The target is a sigma-70 family RNA polymerase sigma factor from Bacillota, possibly a single domain of it.

Target sequence: LFSVACFLTVHEHSLAAALARLPEQTQEEIFLYYFQHLTQKEIGEQSGWTRSTIGRHIRLALKRLKEEMEVLSHE

Starting antibody Fv, each chain numbered sequentially: VH: QVQLQQPGTELVNPGASLKMSCKTSGYDIEYTIIHWVKQTPGQGLEWIGAIFLYNGETSYSQKFKGKATLTTDTSSSTAYMQLSSLTSEDSAVYYCARSTLSGFKYWGQGTSVTVSS VL: QIVLTQSPSSLAVSVGEKVTLSCKSSQSLAYKGKPVIALAWYQQKSGRSPKLLLHWASTRESGVPDRFTGSGSGTDFTLTISSVKAEDLAVYYCQQYYNMPSTFGGGTKLEIK

Structure prediction before any mutation:
Amino acid sequence: LFSVACFLTVHEHSLAAALARLPEQTQEEIFLYYFQHLTQKEIGEQSGWTRSTIGRHIRLALKRLKEEMEVLSHE
Amino acid sequence: QVQLQQPGTELVNPGASLKMSCKTSGYDIEYTIIHWVKQTPGQGLEWIGAIFLYNGETSYSQKFKGKATLTTDTSSSTAYMQLSSLTSEDSAVYYCARSTLSGFKYWGQGTSVTVSS
Amino acid sequence: QIVLTQSPSSLAVSVGEKVTLSCKSSQSLAYKGKPVIALAWYQQKSGRSPKLLLHWASTRESGVPDRFTGSGSGTDFTLTISSVKAEDLAVYYCQQYYNMPSTFGGGTKLEIK
């Protein structure tokens, strides 16, 4: 289970809920890139994937997060 | 309900090749990486390589380049590893595992390979 | 490639005792200025697949008892079992995923008296 949701404040409740609905890999990509500020190169070196693959993966992760945020905003 | 299913036991002759399967379920193919790990009593756990199921991209440990070949069949949600030119040093348990970026959370039960003379 | 050295190679303890297992890395697994450390711990019982216990050095996987704790800062890591139970009989492995190839330590076999 991804720990990013544990660090969010109550004012970020909808973001935390949306993150928790994503696949674990997606949650971790967002955690490493946006919250821990790892570069795409660092994530690539860690995972064995090219920087361009990591970049595409992160863009897909953000698209999915946006979709989940939209679902939660209509609840 | 993520599951990885591997055949249990393979007995093979030296010099042969062996293709083993890792059938997966309960995951999102677009975000799934399958890793392969060799385990021997004397050397513990060794990472062989990984394959990204979405596009078939692979990464290999240098030790296993030329020995292991990873492929996927997305229509059946199955990853494969082929070991070539088998010797007694290839006798081991081979695991497939699914990771996040922080470890291997889901493991197959392992395929026990015995290369006999 | 990053070498992980685990110690001791084996030990036997009684139920209820505290156990500390060591994993030392040939280079730092930390990202400078960032709180994440790319180390995992696994438990493997005889005849079974490894089970992920901790990731990022100290974060427990869901369902892992709180008697298992991890610590470390760069090259020196420990897994502590605060009060060993009979079910903790296993081999314990550390793994680095700081860079490829990902590597494992040689393991520590924990036996229960």
């Amino acid at each position: 289970l991804f720990s990013v949701a544990c660090f969010l404040t109550v004012h970020e409740h909808s973001l935390a809920a949306a993150l928790a609905r994503l696949p674990e890999q997606t949650q971790e990509e967002i955690f490493l890139y946006y919250f821990q500020h790892l570069t795409q190169k660092e994530i690539g070196e860690q995972s064995g994937w090219t920087r361009s693959t990591i970049g595409r993966h992160i863009r897909l992760a953000l698209k999915r997060l946006k979709e989940e945020m939209e679902v939660l905003s209509h609840e | 309900q993520v599951q990885l299913q591997q055949p249990g036991t393979e007995l093979v002759n030296p010099g042969a090749s062996l293709k083993m399967s890792c059938k997966t379920s309960g995951y999102d193919i677009e975000y799934t990486i399958i890793h392969w790990v060799k385990q021997t009593p004397g050397q513990g756990l060794e990472w062989i390589g990984a394959i990204f199921l979405y596009n078939g991209e692979t990464s290999y440990s240098q030790k296993f380049k030329g020995k292991a070949t990873l492929t996927t069949d997305t229509s059946s949600s199955t990853a494969y590893m082929q070991l070539s030119s088998l010797t007694s040093e290839d006798s081991a348990v081979y695991y497939c595992a699914r990771s996040t970026l922080s470890g291997f959370k889901y493991w197959g039960q392992g395929t026990s390979v015995t290369v006999s003379s | 490639q990053i070498v992980l050295t685990q110690s001791p190679s084996s030990l036997a303890v009684s139920v209820g005792e505290k156990v500390t297992l060591s994993c030392k890395s040939s280079q730092s697994l930390a990202y400078k200025g960032k709180p994440v450390i790319a180390l995992a711990w696994y438990q493997q019982k005889s005849g079974r697949s490894p089970k992920l216990l901790l990731h990022w050095a100290s974060t427990r996987e869901s369902g892992v008892p709180d008697r298992f704790t991890g610590s470390g800062s760069g090259t020196d890591f420990t897994l502590t079992i605060s009060s060993v139970k009979a079910e903790d009989l296993a081999v314990y492995y550390c793994q680095q995923y700081y860079n490829m190839p990902s590597t494992f330590g040689g393991g520590t076999k924990l036996e229960i008296k």

All structures here are computed, and the effect of each swap is inferred from a prediction rather than measured.

Step 1. The pair H:Asp28→Leu and H:Phe52→Leu is worth a look, because it is predicted to impair binding. (H: and L: mark the binder's heavy and light chains; unprefixed residues are the target's.) In CDR-H1, H:Leu28 rests against Pro23, where the aspartate only grazed Arg64. In CDR-H2, H:Leu52 meets Trp49 as the phenylalanine did. These contacts do not explain the decline, and the starting design remains the template.

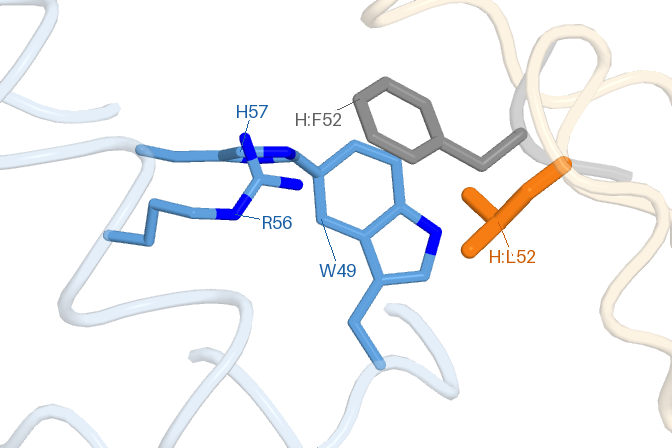
H:Phe52→Leu near Trp49, Arg56 and His57, with the old side chain gray, the new one orange and the target's residues blue. Only one of the repeated predictions is pictured each time, with dashes for its possible hydrogen bonds; the text follows the consensus of the predictions, so the two can differ.

Step 2. As a result of H:Leu101→Arg and H:Ser102→Lys, both in CDR-H3, predicted affinity falls. H:Leu101 lay against Glu28, Glu29 and Leu32. The arginine forms a salt bridge with Glu29 and hydrogen bonds to Gln46 and the Ile43 backbone, but gives up Leu32 and the leucine's backbone hydrogen bonds. H:Lys102 replaces the serine's hydrogen bonds to Glu28 with a salt bridge, while H:Thr100 loses its own bond to Glu28. The new charge pairs may not repay the cost of burying them. Neither swap is kept.

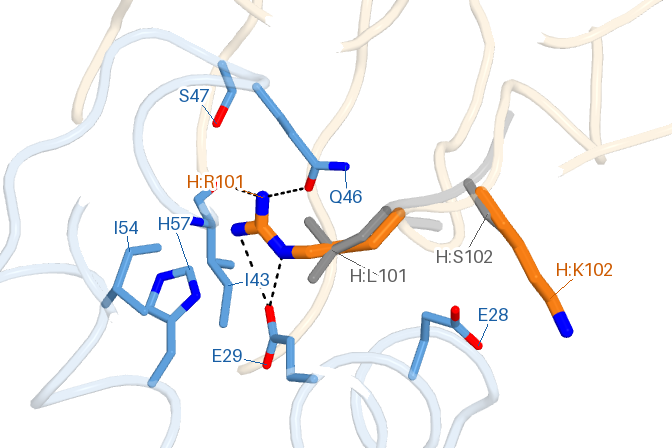
H:Leu101→Arg and H:Ser102→Lys with Glu28, Glu29, Ile43 and Gln46.

Step 3. Introducing H:Arg98→Asn and L:Tyr98→Thr sharply decreases predicted affinity. H:Arg98, at the base of CDR-H3, had no stable contact with the target, and L:Tyr98 in CDR-L3 only brushed Glu45 and Gln46. The variant cannot be placed reliably on the target. Either residue may help shape its loop, though that is conjecture. The template stands.

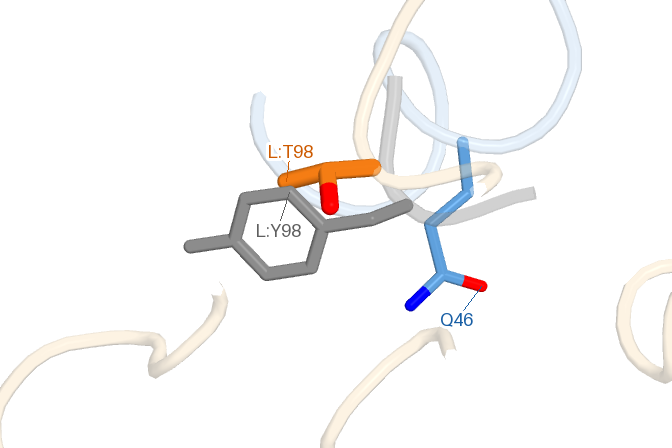
L:Tyr98→Thr beside Gln46.

Step 4. Annotation for H:Leu101→Gly with L:Asn99→Asp: strongly affinity-reducing in the prediction. No dependable binding arrangement emerges. Glycine removes the side chain that covered Glu28, Glu29 and Leu32, and probably loosens the loop. L:Asn99 sat at the fringe of Glu45 and Gln46, where an aspartate could be repelled by the glutamate. Both swaps are dropped.

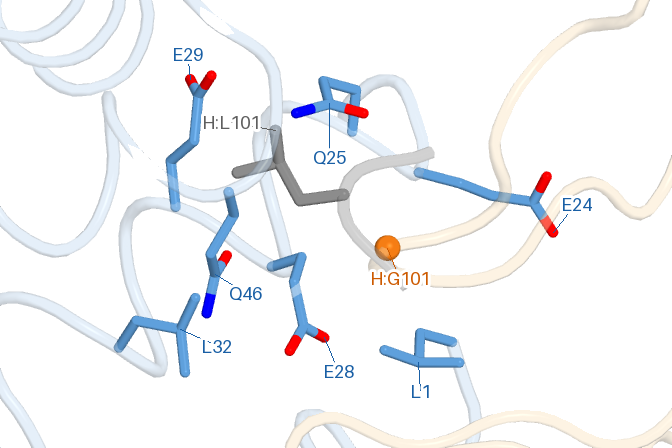
H:Leu101→Gly among Glu28, Glu29, Leu32 and Gln46.

Step 5. Together, H:Tyr31→Phe, H:Ser59→Thr and H:Arg98→Gly seem to diminish predicted affinity. H:Phe31 keeps the tyrosine's contact with His57 and adds Pro23 and Leu60, and H:Thr59 reaches Trp49, which the serine did not. Position H:98 stays clear of the target. Added contacts cannot account for a loss, so the missing hydroxyl or lost loop support from the arginine may be responsible. The template is unchanged.

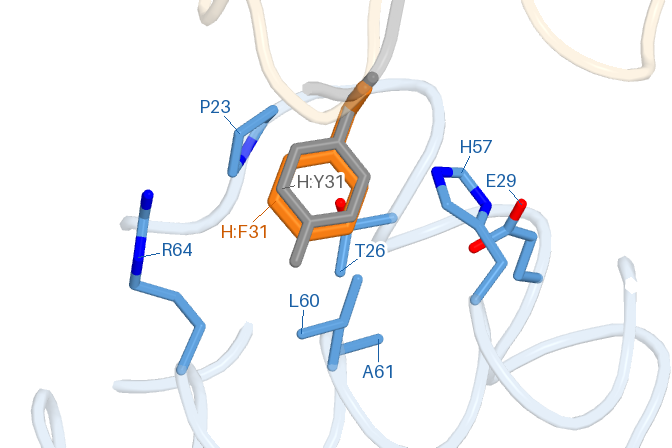
H:Tyr31→Phe with Pro23, His57 and Leu60.

Step 6. The combination of H:Ser102→Arg and L:Tyr97→Thr merits a look, as it improves modelled binding. H:Arg102 lies along Glu28 and forms a salt bridge where the serine made hydrogen bonds. In CDR-L3, L:Thr97 retains only a trace of the tyrosine's contact with Gln46. H:Tyr31, H:Thr100 and H:Tyr106 gain packing against Pro23, Glu28 and Glu24 respectively, while H:Leu101 loses its backbone bond to Gln46. Arginine plausibly suits this acidic helix, but lysine made a similar bridge in step 2, and the threonine may also contribute. This becomes the template.

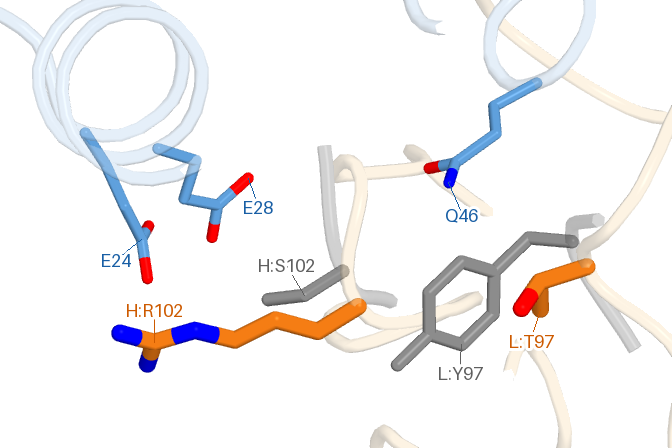
H:Ser102→Arg and L:Tyr97→Thr with Glu24, Glu28 and Gln46.

Step 7. With H:Ile33→Phe and H:Phe52→Val, predicted affinity is neither appreciably gained nor lost. In CDR-H1, H:Phe33 covers Gly48 as well as the Trp49 that the isoleucine touched, while H:Val52 keeps Trp49 and relinquishes Gly48. H:Tyr31 slips off Gln25. The aromatic ring has effectively moved between neighbours, which may leave this target loop about equally covered. The swaps are not carried forward.

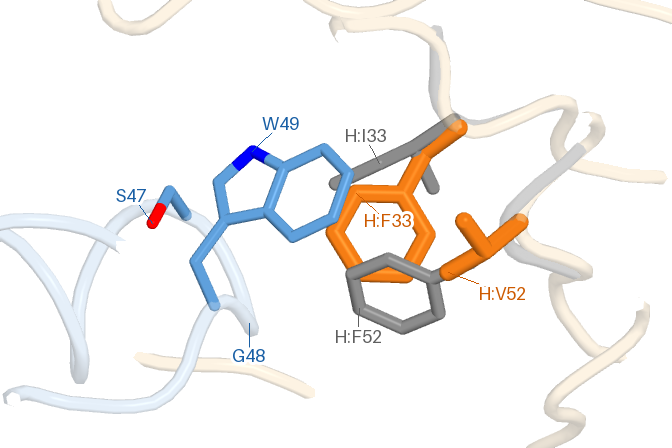
H:Ile33→Phe and H:Phe52→Val against Ser47, Gly48 and Trp49.

Step 8. Introducing H:Tyr31→Met, H:Leu101→Ile and L:Pro35→Ala greatly lowers predicted affinity. The variant has no trustworthy placement, so only the old contacts can be read. H:Tyr31 spanned Pro23, Gln25 and His57, H:Leu101 nestled among Glu28, Glu29, Leu32, Ile43 and Ser47, and L:Pro35 in CDR-L1 leaned on Gln36. Losing the ring, branching closer to the backbone or relaxing the proline could each spoil the fit. The template stays.

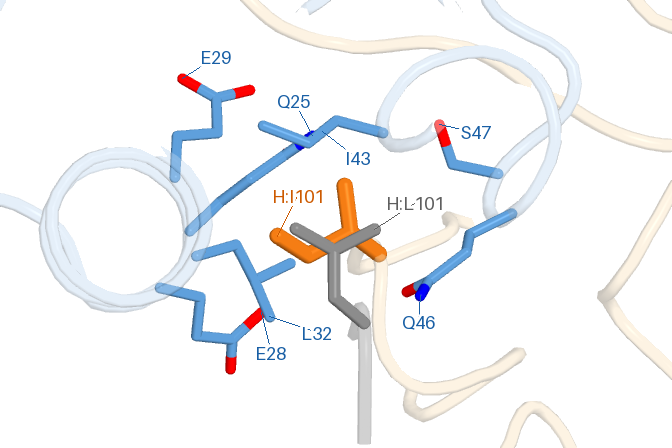
H:Leu101→Ile amid Glu28, Glu29, Leu32, Ile43 and Ser47.

Step 9. Annotation for H:Tyr31→Lys with H:Ser99→Gly: predicted to be strongly affinity-reducing. The binder shifts on the target. H:Lys31 leaves Gln25 and His57 to run along Arg21, Leu22 and Pro23, hydrogen bonding to the backbones of Ala20 and Glu24. H:Gly99 lacks the serine's faint contact with Gln25. H:Ile33 loses Trp49, H:Phe52 loses Gly48, and H:Leu101 loses its backbone bond to Glu28. The new contacts appear to be poor substitutes, and both swaps are discarded.

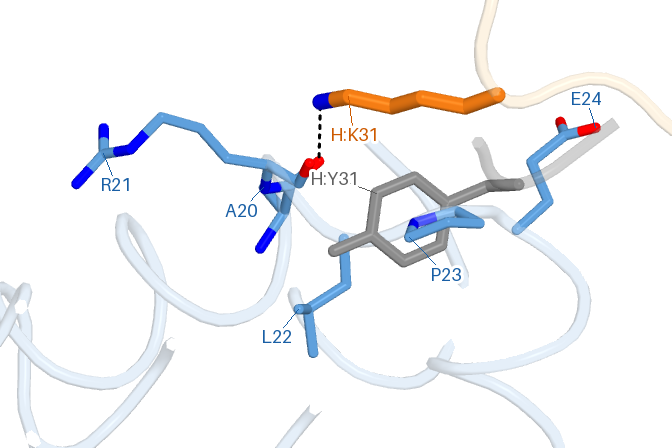
H:Tyr31→Lys along Ala20 to Glu24, with the old binder laid onto the new pose.

Step 10. H:Tyr31→Leu with L:Thr97→Leu seems to cut predicted affinity severely. The complex is too uncertain to show new contacts. Leucine is hydrophobic but lacks the flat ring that lay across Pro23, Gln25 and His57. L:Thr97 hardly reached Gln46, and simple crowding there is a doubtful explanation, since the starting design held a tyrosine. The template from step 6 continues.

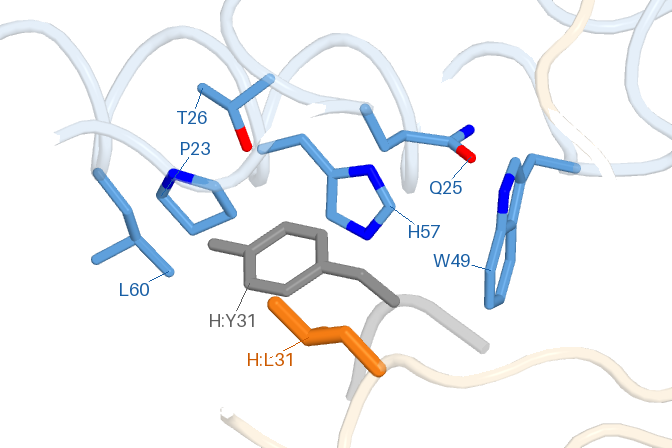
H:Tyr31→Leu near Pro23, Gln25 and His57, with the variant laid onto the earlier design's pose.

Step 11. The pair H:Asp28→Glu and H:Glu57→Asn deserves a look, because it is expected to improve binding. Longer by a methylene, H:Glu28 reaches Pro23, whereas the aspartate had no lasting contact in this template. Position H:57 in CDR-H2 stays off the target before and after, although removing its charge could matter indirectly. The contacts explain little of the gain. Both swaps enter the template.

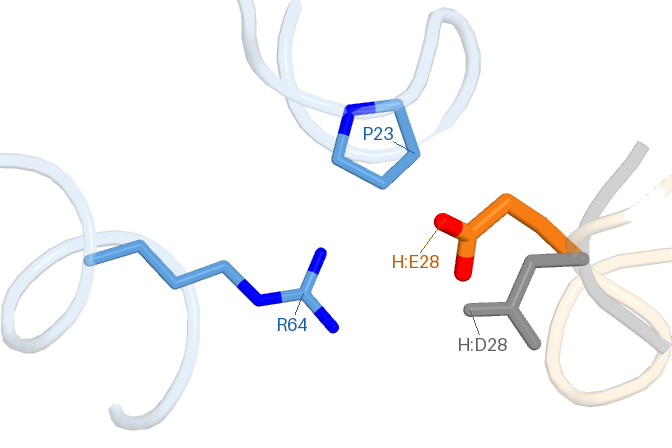
H:Asp28→Glu with Pro23 and Arg64.

Step 12. As a result of H:Ile33→Met and L:Ala38→Tyr, some predicted affinity is lost. H:Met33 extends the isoleucine's Trp49 contact to Gly48, and L:Tyr38 in CDR-L1 reaches Gln46, which the alanine did not. However, H:Tyr31 comes away from Gln25 and Thr26, and H:Leu101 from Ile43. The larger side chains may be nudging their neighbours out of place. The template is retained.

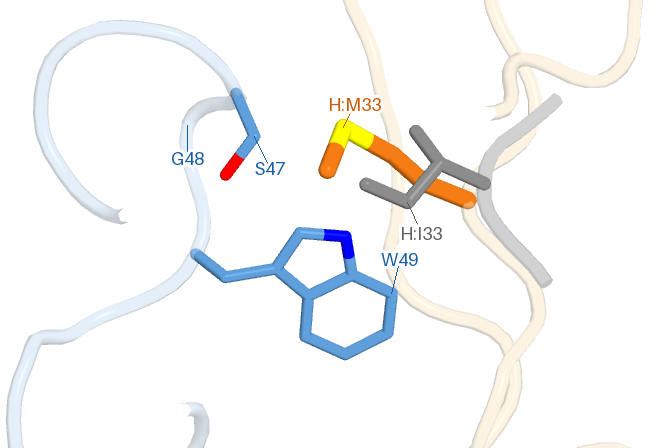
H:Ile33→Met beside Ser47, Gly48 and Trp49.

Step 13. Introducing H:Ile33→Met, H:Phe52→Ala and L:Ala38→Tyr increases predicted affinity. H:Met33 again covers Gly48 and Trp49, while H:Ala52 gives up Gly48 but still touches Trp49. L:Tyr38 now lies against Leu32 as well as Gln46. H:Glu30 gains a backbone hydrogen bond with His57, and H:Lys105 packs against Glu24, although some packing on Gln25, Glu28 and Ile43 is lost. Only the alanine distinguishes this variant from step 12, so it makes the difference in this setting, perhaps by giving the methionine room. All three swaps join the template.

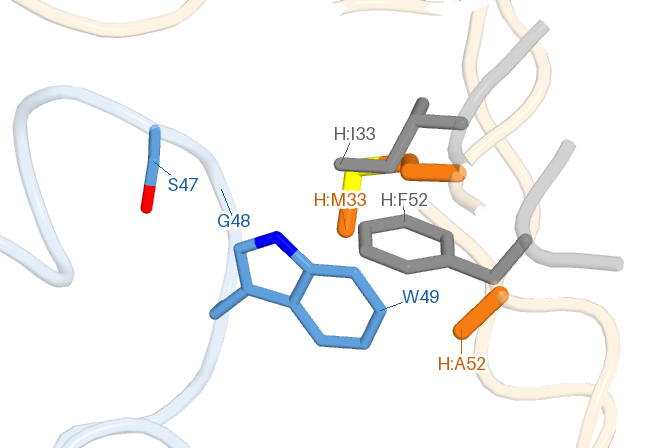
H:Ile33→Met and H:Phe52→Ala with Ser47, Gly48 and Trp49.

Step 14. Annotation for H:Tyr31→Gln, H:Leu101→Lys and L:Tyr38→Leu: strongly affinity-reducing, as modelled. H:Gln31 keeps Pro23 and His57 and hydrogen bonds with Gln25 and Thr26. H:Lys101 still touches Leu32, and adds a salt bridge with Glu29 and hydrogen bonds to Gln25 and Ser47. L:Leu38 keeps Gln46 but loses Leu32. As in step 2, the extra polar bonds may not offset the cost of stripping water from an enclosed charge, and the lost aromatic surface may add to the penalty. None is kept.

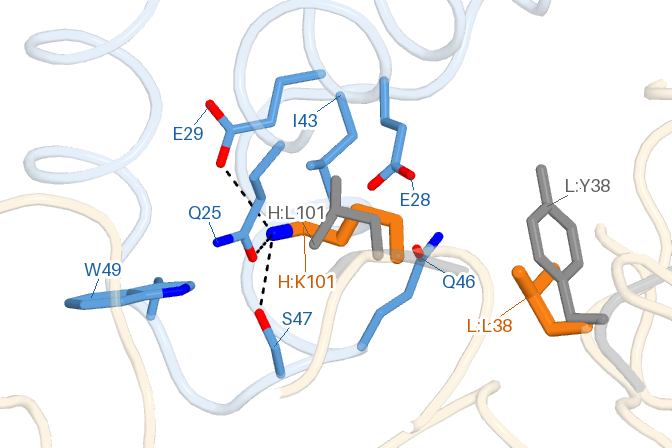
H:Leu101→Lys and L:Tyr38→Leu with Gln25, Glu28, Glu29, Gln46 and Ser47.

Step 15. H:Glu28→Asp with H:Tyr54→Ser seems to leave predicted affinity about intact. The shorter aspartate loses the salt bridge that H:Glu28 makes with Arg64 in this template. H:Ser54 in CDR-H2 loses the tyrosine's packing on Trp49 and its hydrogen bond to Arg56. Meanwhile H:Glu30 engages His57 more closely. Either that compensates or the lost contacts contribute little, and the template stays as it is.

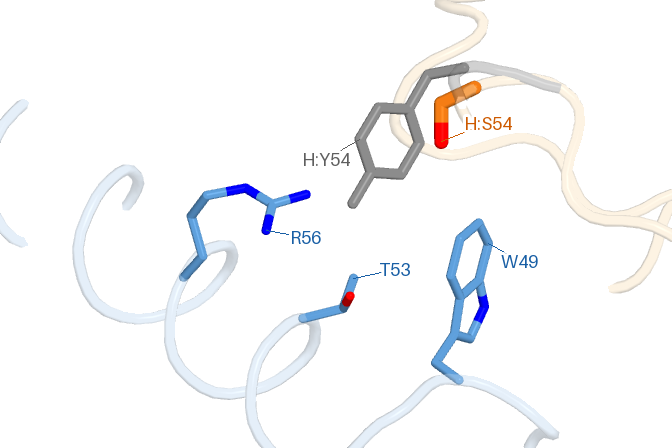
H:Tyr54→Ser near Trp49, Thr53 and Arg56.

The best design is the template from step 13, which carries H:Asp28→Glu, H:Ile33→Met, H:Phe52→Ala, H:Glu57→Asn, H:Ser102→Arg, L:Ala38→Tyr and L:Tyr97→Thr. It is predicted to bind far better than the start, with moderate confidence in the modelled interface.

Final sequence: VH: QVQLQQPGTELVNPGASLKMSCKTSGYEIEYTMIHWVKQTPGQGLEWIGAIALYNGNTSYSQKFKGKATLTTDTSSSTAYMQLSSLTSEDSAVYYCARSTLRGFKYWGQGTSVTVSS VL: QIVLTQSPSSLAVSVGEKVTLSCKSSQSLAYKGKPVIYLAWYQQKSGRSPKLLLHWASTRESGVPDRFTGSGSGTDFTLTISSVKAEDLAVYYCQQTYNMPSTFGGGTKLEIK

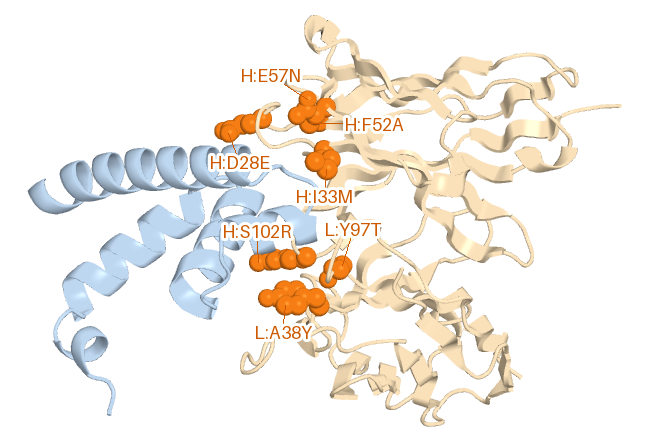
The whole final complex, with the target pale blue, the binder pale orange and the side chains that differ from the start as orange spheres.

The predictions favor a CDR-H3 with leucine at H:101, set against Glu28, Glu29 and Leu32, and polar or basic neighbours facing the acidic helix: H:Thr100 and H:Arg102 at Glu28, and H:Lys105 and H:Tyr106 at Glu24. They also favor tyrosine at H:31, across Pro23, Thr26 and His57. Every variant replacing H:Tyr31 or H:Leu101 fares worse, though always with other swaps present.

At Gly48 and Trp49, the preference is for balanced hydrophobic bulk, with methionine at H:33 paired with alanine at H:52. On the light chain, the favored design places the aromatic L:Tyr38 and L:Trp56 on Leu32, L:Tyr31 on Leu38 and Glu42, and the L:Met100 backbone against that of Glu45. The contacts with Arg56 and Arg64 look more negotiable.

The predictions argue against a positive charge or glycine at H:101, a non-aromatic residue at H:31, and keeping H:Phe52 alongside H:Met33 and L:Tyr38. They also suggest caution in replacing H:Arg98, even though it makes no steady contact with the target.